A nanobody against hydrogenase assembly protein HupF

The target is hydrogenase assembly protein HupF from Desulfobulbaceae.

Target sequence: MCLAIPLQVRDLKYEEEGAEPSVAVVAGAGISKEIRLDMVDRLPEPGEYVIVHAGFAIHTLSAEEAEQNLGLLRAMAESLAKAGQLPEILPE

Starting nanobody, numbered sequentially along the chain: EVQLVESGGGLVQPGGSLRLSCAASDYTSSTQRWGWYRQAPGKGREFVAAIRIGGDTSYADSVKGRFTISRDNSKNTVYLQMNSLRAEDTAVYYCAALVLGEYPEKYWGQGTQVTVSS

Modelled complex:
């Protein structure tokens, strides 16, 4: 399981007249950017989330799955804060 | 390196069916997207169908309802079932794979001829 911050899909862009989008506009964790969809396991809908690697979405999460993922990250951060050590956490 | 080999092309009458296969030379668990493309004489290569590693499929409007893409991961093979074939489906059909290694890479097959003629 790769622990990464999901980014929310806000919009989809099409490069060719055809059946599938090629780019998603995503936002989250203080960033907003365009991400290639060529490599993603399933195409997201706006409102869903993606895990990004090297400018490409690689995995799509439903909103529910993303909330679970974000909840895990928050729980990790809270545990580190209670130990008096809370570095900035940037999952790979 | 992934090598793709298409098969199943041939001559068929209008209204007929063909099933194309695209076999990958090696285990392709890192392959994120398989696609079928076609090129008719004197025309550019056009998108036909794609299937992603998560199972999501896409089709060009001209083939929706007639063609079905599928895959069998145990055989490293992607299929294109073509039904209700028409003269305008005549083309060389190419398989393509998008593979995620250190960098994204695209591989193409050699093509298989489909001819729809009475």
């Amino acid at each position: 399981m790769c622990l990464a911050i999901p980014l929310q899909v806000r919009d989809l862009k099409y490069e060719e007249e055809g059946a599938e989008p090629s780019v998603a506009v995503v936002a989250g964790a203080g960033i907003s950017k365009e991400i290639r969809l060529d490599m993603v396991d399933r195409l997201p809908e706006p409102g869903e989330y993606v895990i990004v690697h090297a400018g490409f979405a690689i995995h799509t999460l439903s909103a529910e799955e993303a909330e679970q993922n974000l909840g895990l990250l928050r729980a990790m951060a809270e545990s580190l804060a209670k130990a008096g050590q809370l570095p900035e956490i940037l999952p790979e | 390196e992934v090598q793709l080999v298409e098969s199943g092309g041939g001559l068929v009458q209008p209204g007929g069916s063909l099933r194309l296969s695209c076999a990958a030379s090696d285990y392709t668990s890192s392959t994120q997207r398989w696609g079928w493309y076609r090129q008719a004489p004197g025309k550019g290569r056009e998108f036909v169908a794609a299937i992603r590693i998560g199972g999501d499929t896409s089709y060009a409007d001209s083939v929706k309802g007639r063609f079905t893409i599928s895959r069998d991961n145990s055989k490293n093979t992607v299929y294109l079932q073509m039904n209700s074939l028409r003269a305008e489906d005549t083309a060389v059909y190419y398989c393509a794979a998008l593979v995620l290694g250190e960098y994204p890479e695209k591989y193409w097959g050699q093509g298989t001829q489909v001819t729809v003629s009475s």

Every structure and binding effect here is computed, not measured.

Design 1. For predicted binding, mutating the binder from Q to R at position 32 and D to E at position 56 is highly beneficial. The starting nanobody has no reliable pose, but now R32 in CDR1 hydrogen-bonds to the backbone of target M39 and I58 and lies against M39. E56 in CDR2 rests on target R42 and L43, bonding to the L43 backbone. Longer side chains may help reach these partners, though we cannot divide the credit. This becomes our incumbent.

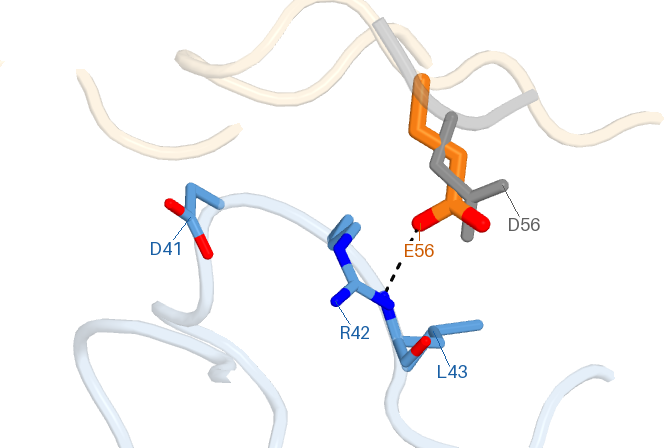
D to E at position 56 near target D41, R42 and L43, with the old side chain gray, the new one orange and target residues blue. In every panel, a dashed line is a polar contact in that particular model; the text follows the consensus of the predictions, so the two can differ.

Design 2. Two loop mutations in the binder, I to Y at position 53 and L to T at position 100, greatly weaken predicted binding. In the incumbent, I53 leans on target D41, and L100 in CDR3 on target M39. The variant cannot be placed with confidence. Tyrosine may be too bulky, or threonine too small and polar to cover a methionine.

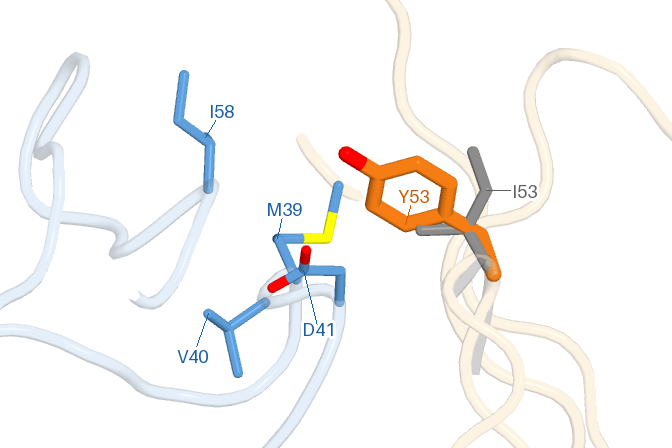
I to Y at position 53, with target M39, V40, D41 and I58.

Design 3. It seems that R to G at position 52, G to S at 54, G to N at 55 and E to Q at 56, placed in the incumbent, are very unfavorable to predicted binding. No dependable pose remains. Binder R52 normally forms a salt bridge with target E20 and hydrogen-bonds to the backbone of target L37, D38 and V40. Glycine can do none of this, making it a natural suspect among the four.

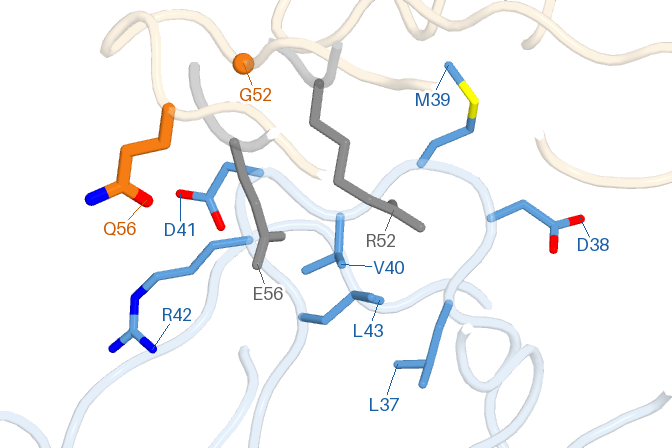
R to G at position 52 and E to Q at 56, with target L37 through L43.

Design 4. With the incumbent as the baseline, R to K at position 52, L to S at 98 and L to R at 100 sharply lower predicted affinity. The pose becomes uncertain. Lysine keeps the charge but lacks arginine's broad fan of hydrogen-bond donors. Meanwhile, both binder leucines that cover target M39 turn polar, which plausibly costs hydrophobic contact.

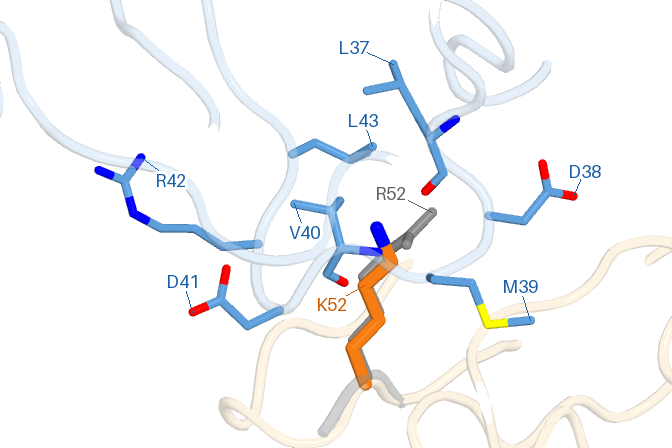
R to K at position 52, overlaid on the incumbent's pose, with target L37 through L43.

Design 5. For predicted binding, I to E at position 53, G to Y at 54 and E to D at 56 are very harmful, leaving no trustworthy pose. Binder I53 and G54 both meet target D41, the glycine through a hydrogen bond between backbones. A glutamate there could repel D41, and a tyrosine could crowd it. The shorter D56 may also fall short of target L43.

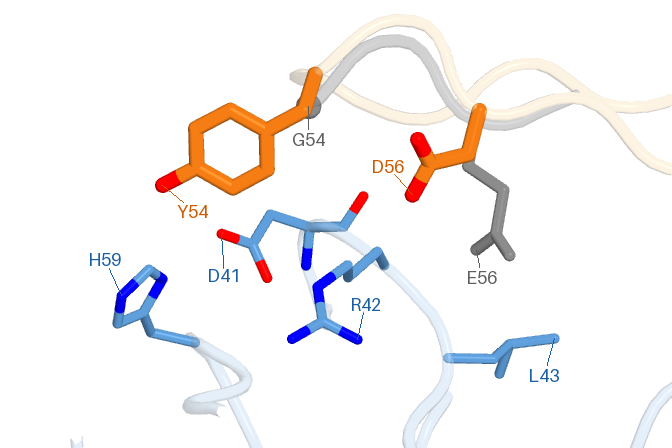
E to D at position 56 and G to Y at 54, overlaid on the incumbent's pose, with target D41, R42, L43 and H59.

Design 6. Across the binder's three loops, R to L at position 33, E to R at 56, L to F at 98 and L to R at 100 greatly weaken predicted binding. Leucine cannot replace the salt bridge from binder R33 to target E20, and R56 would bring positive charge beside target R42. With no convincing pose and four mutations, we cannot judge any one separately.

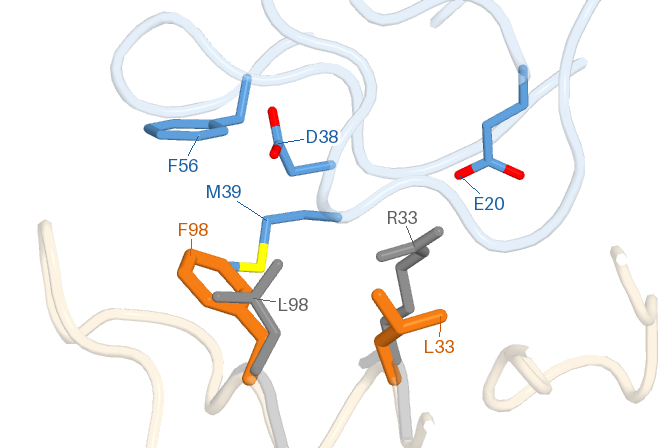
L to F at position 98 and R to L at 33, overlaid on the incumbent's pose, with target E20, D38, M39 and F56.

Design 7. It seems that R to W at position 52, G to N at 54, G to S at 55 and L to M at 100 are strongly unfavorable to modelled binding. The complex has no settled arrangement. Tryptophan offers bulk but no charge for target E20, and replacing both glycines may strain the CDR2 turn beside target D41.

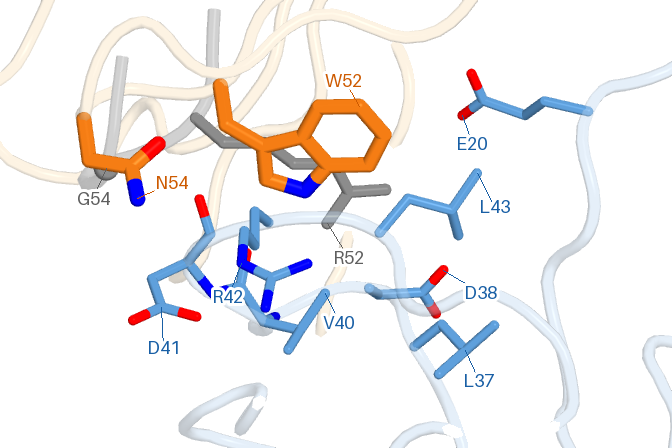
R to W at position 52 and G to N at 54, with target E20, L37, D38 and V40 through L43.

Design 8. Against the incumbent, R to L at position 32, R to G at 33 and G to L at 55 lower expected affinity steeply, and the pose is lost. Binder G55 only grazes the target, so I suspect the two CDR1 mutations. They remove the side chains that bond to the backbone of target M39 and I58 and pair with target E20.

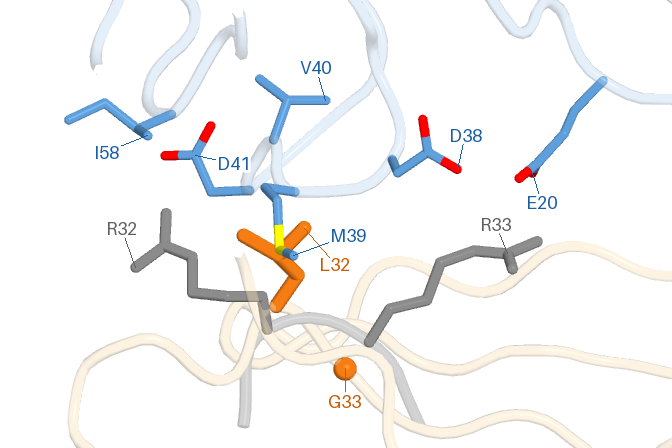
R to L at position 32 and R to G at 33, overlaid on the incumbent's pose, with target E20, D38 through D41 and I58.

Design 9. For predicted binding, R to V at position 32, R to Y at 52, G to L at 54 and P to F at 104 are very damaging. No reliable pose emerges. Both arginines that grip the target backbone are gone, which may be explanation enough. Phenylalanine might also crowd the spot where binder P104 meets target M39 and F56.

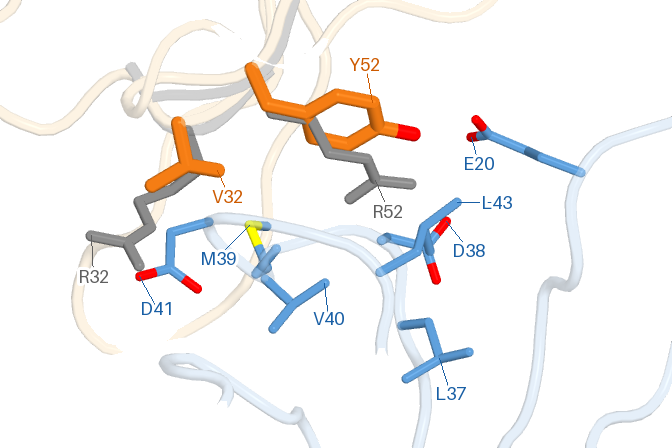
R to Y at position 52 and R to V at 32, overlaid on the incumbent's pose, with target E20, L37 through D41 and L43.

Design 10. In the binder's CDR2 and CDR3, Y to G at position 59, L to F at 98 and L to F at 100 greatly strengthen predicted binding. Position 59 makes no steady contact either way, and F98 keeps leucine's partners, target D38 and M39. But where L100 touched only target M39, F100 also reaches H53, F56 and I58. Filling this largely hydrophobic patch is the likeliest gain, though it is not isolated. Elsewhere, binder F47 gains contacts with target E16 and E20, binder E46 comes near the like-charged E16, and binder R52 loses its bond to target D38. All three mutations carry forward.

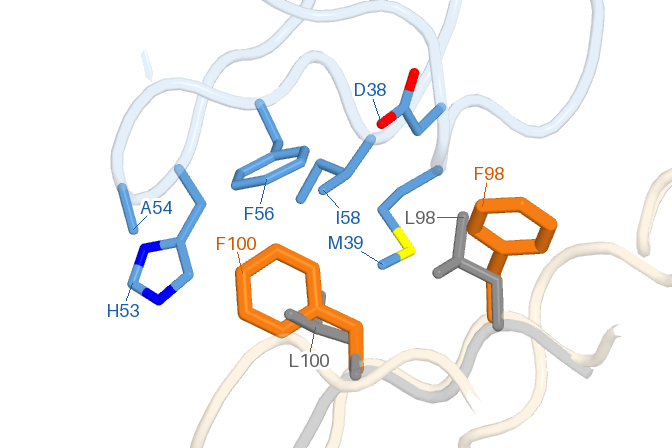
L to F at positions 100 and 98, with target D38, M39, H53, A54, F56 and I58.

Design 11. It seems that T to I at position 31, R to Q at 32 and F to L at 100, placed in the new incumbent, are very unfavorable to predicted binding. Position 31 has no lasting target contact before or after. Q32 still lies against target M39 but loses arginine's backbone bonds. L100 merely brushes target M39, H53 and I58 and misses F56. Both losses suggest that reach matters here.

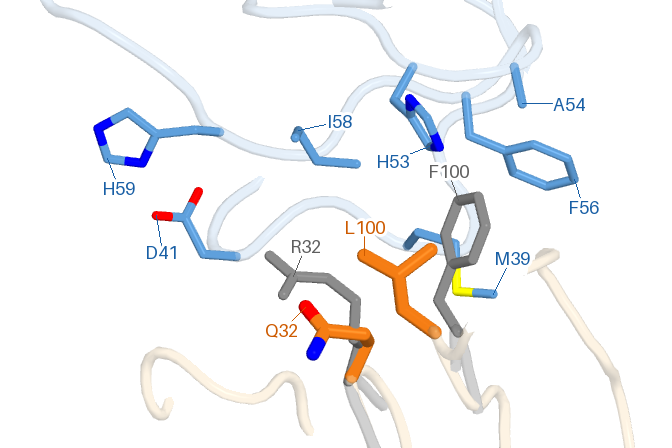
F to L at position 100 and R to Q at 32, with target M39, D41, H53, A54, F56, I58 and H59.

Design 12. Relative to the incumbent, R to W at position 32, A to K at 50 and R to K at 52 sharply lower computed affinity, with no credible pose. Binder A50 sits at the edge of target E20, so lysine there might look attractive. Any benefit apparently fails to offset replacing both backbone-binding arginines, and lysine may simply not fit.

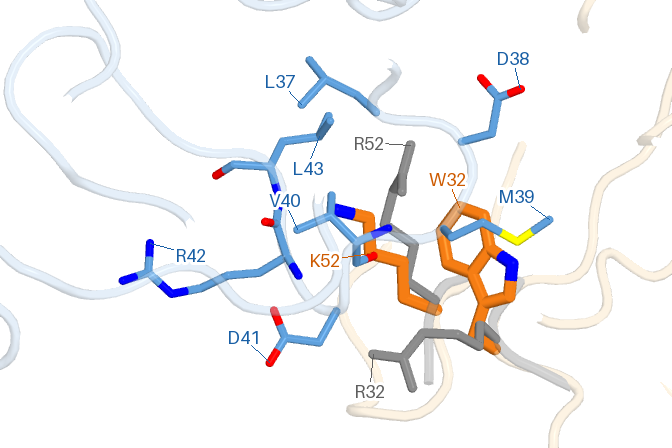
R to K at position 52 and R to W at 32, overlaid on the incumbent's pose, with target L37 through L43.

Design 13. For predicted binding, S to E at position 58, F to Y at 98 and P to A at 104 are very harmful. Y98 and A104 keep their predecessors' target partners. However, binder S58 hydrogen-bonds to target E20, whereas E58 only presses against it, acid beside acid. Binder F47 also loses its hold on target E16 and A19, so a disturbance of this acidic loop is a plausible cause.

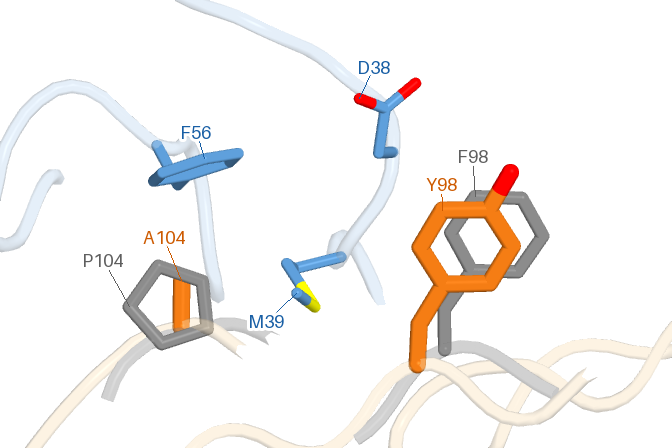
F to Y at position 98 and P to A at 104, with target D38, M39 and F56.

Design 14. Two binder mutations, G to D at position 54 and F to V at 98, greatly weaken modelled binding. D54 keeps the backbone bond to target D41 but brings a negative charge next to it. V98 scarcely reaches target D38 and M39, and binder F100 slips off target F56 and I58. Perhaps the ring at 98 supports its neighbor, though charge repulsion could contribute too.

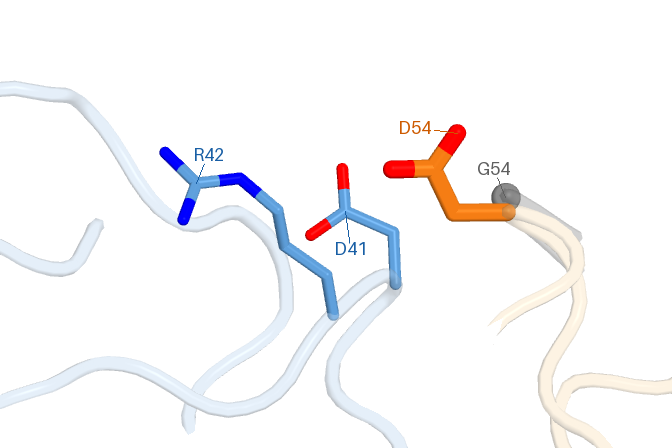
G to D at position 54, with target D41 and R42.

Design 15. It seems that R to K at position 33, E to Q at 56, G to Y at 59 and P to A at 104 are favorable to predicted binding. K33 preserves the salt bridge to target E20. Q56 keeps the bond to the target L43 backbone and adds packing against that residue. The restored Y59 skims target G18, and A104 still meets target F56. These small shifts do not clearly explain the gain, but they suggest that Q56 and A104 were not the main problems in designs 3 and 13. This is the new incumbent.

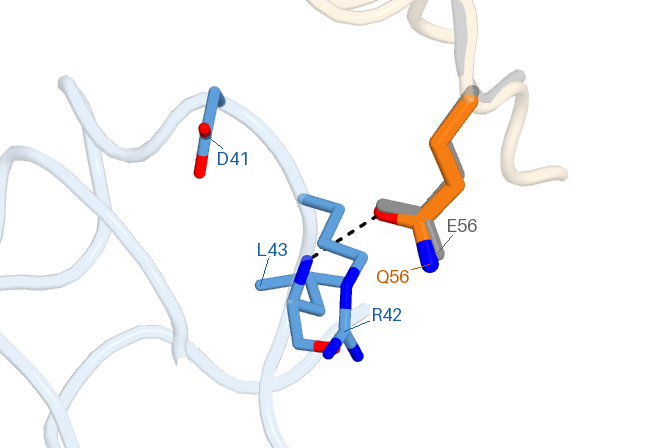
E to Q at position 56, with target D41, R42 and L43.

Design 16. With that incumbent as the baseline, R to F at position 32, G to K at 55 and Q to L at 56 lower predicted affinity drastically. The binder has no dependable placement. Neither F32 nor L56 has a side chain that can hydrogen-bond, so the links to the backbone of target M39, I58 and L43 are probably forfeited.

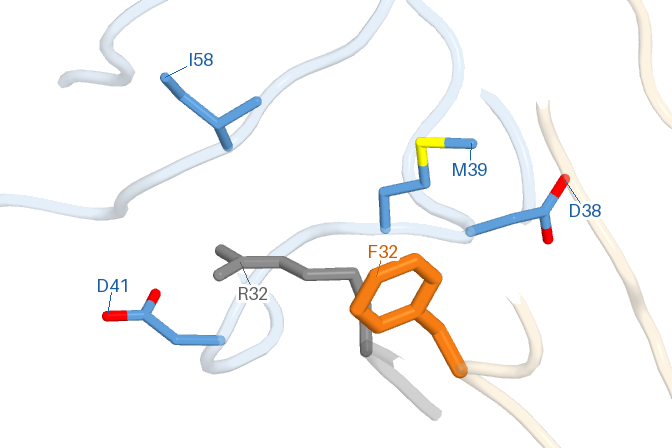
R to F at position 32, with target D38, M39, D41 and I58.

The best overall is design 15, with a confidently modelled interface and far better predicted binding than the start. It carries R32, K33, Q56, F98, F100 and A104.

Final sequence: EVQLVESGGGLVQPGGSLRLSCAASDYTSSTRKWGWYRQAPGKGREFVAAIRIGGQTSYADSVKGRFTISRDNSKNTVYLQMNSLRAEDTAVYYCAAFVFGEYAEKYWGQGTQVTVSS

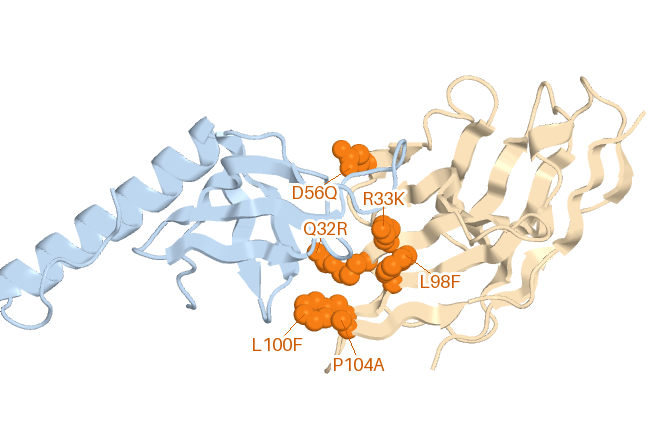
The whole final complex, with the target pale blue, the binder pale orange and side chains that differ from the start as orange spheres.

So what does this target want? Since mutations always come in groups, these preferences are inferences. The predictions favor arginines at binder positions 32 and 52, bonding to exposed target backbone at L37, M39, V40 and I58. They favor surrounding target E20 with binder R52, a positive side chain at 33 and serine at 58, with framework F47 alongside.

They also favor phenylalanines at binder positions 98 and 100 over target M39, with F100 extending to H53, F56 and I58, and a small residue at 104. In CDR2, they favor keeping I53 and both glycines beside target D41, and glutamine or glutamate at 56 to reach the target L43 backbone.

The predictions argue against replacing either arginine, even with lysine at 52, against small or charged residues at 98 and 100, and against acidic side chains next to target E20 or D41.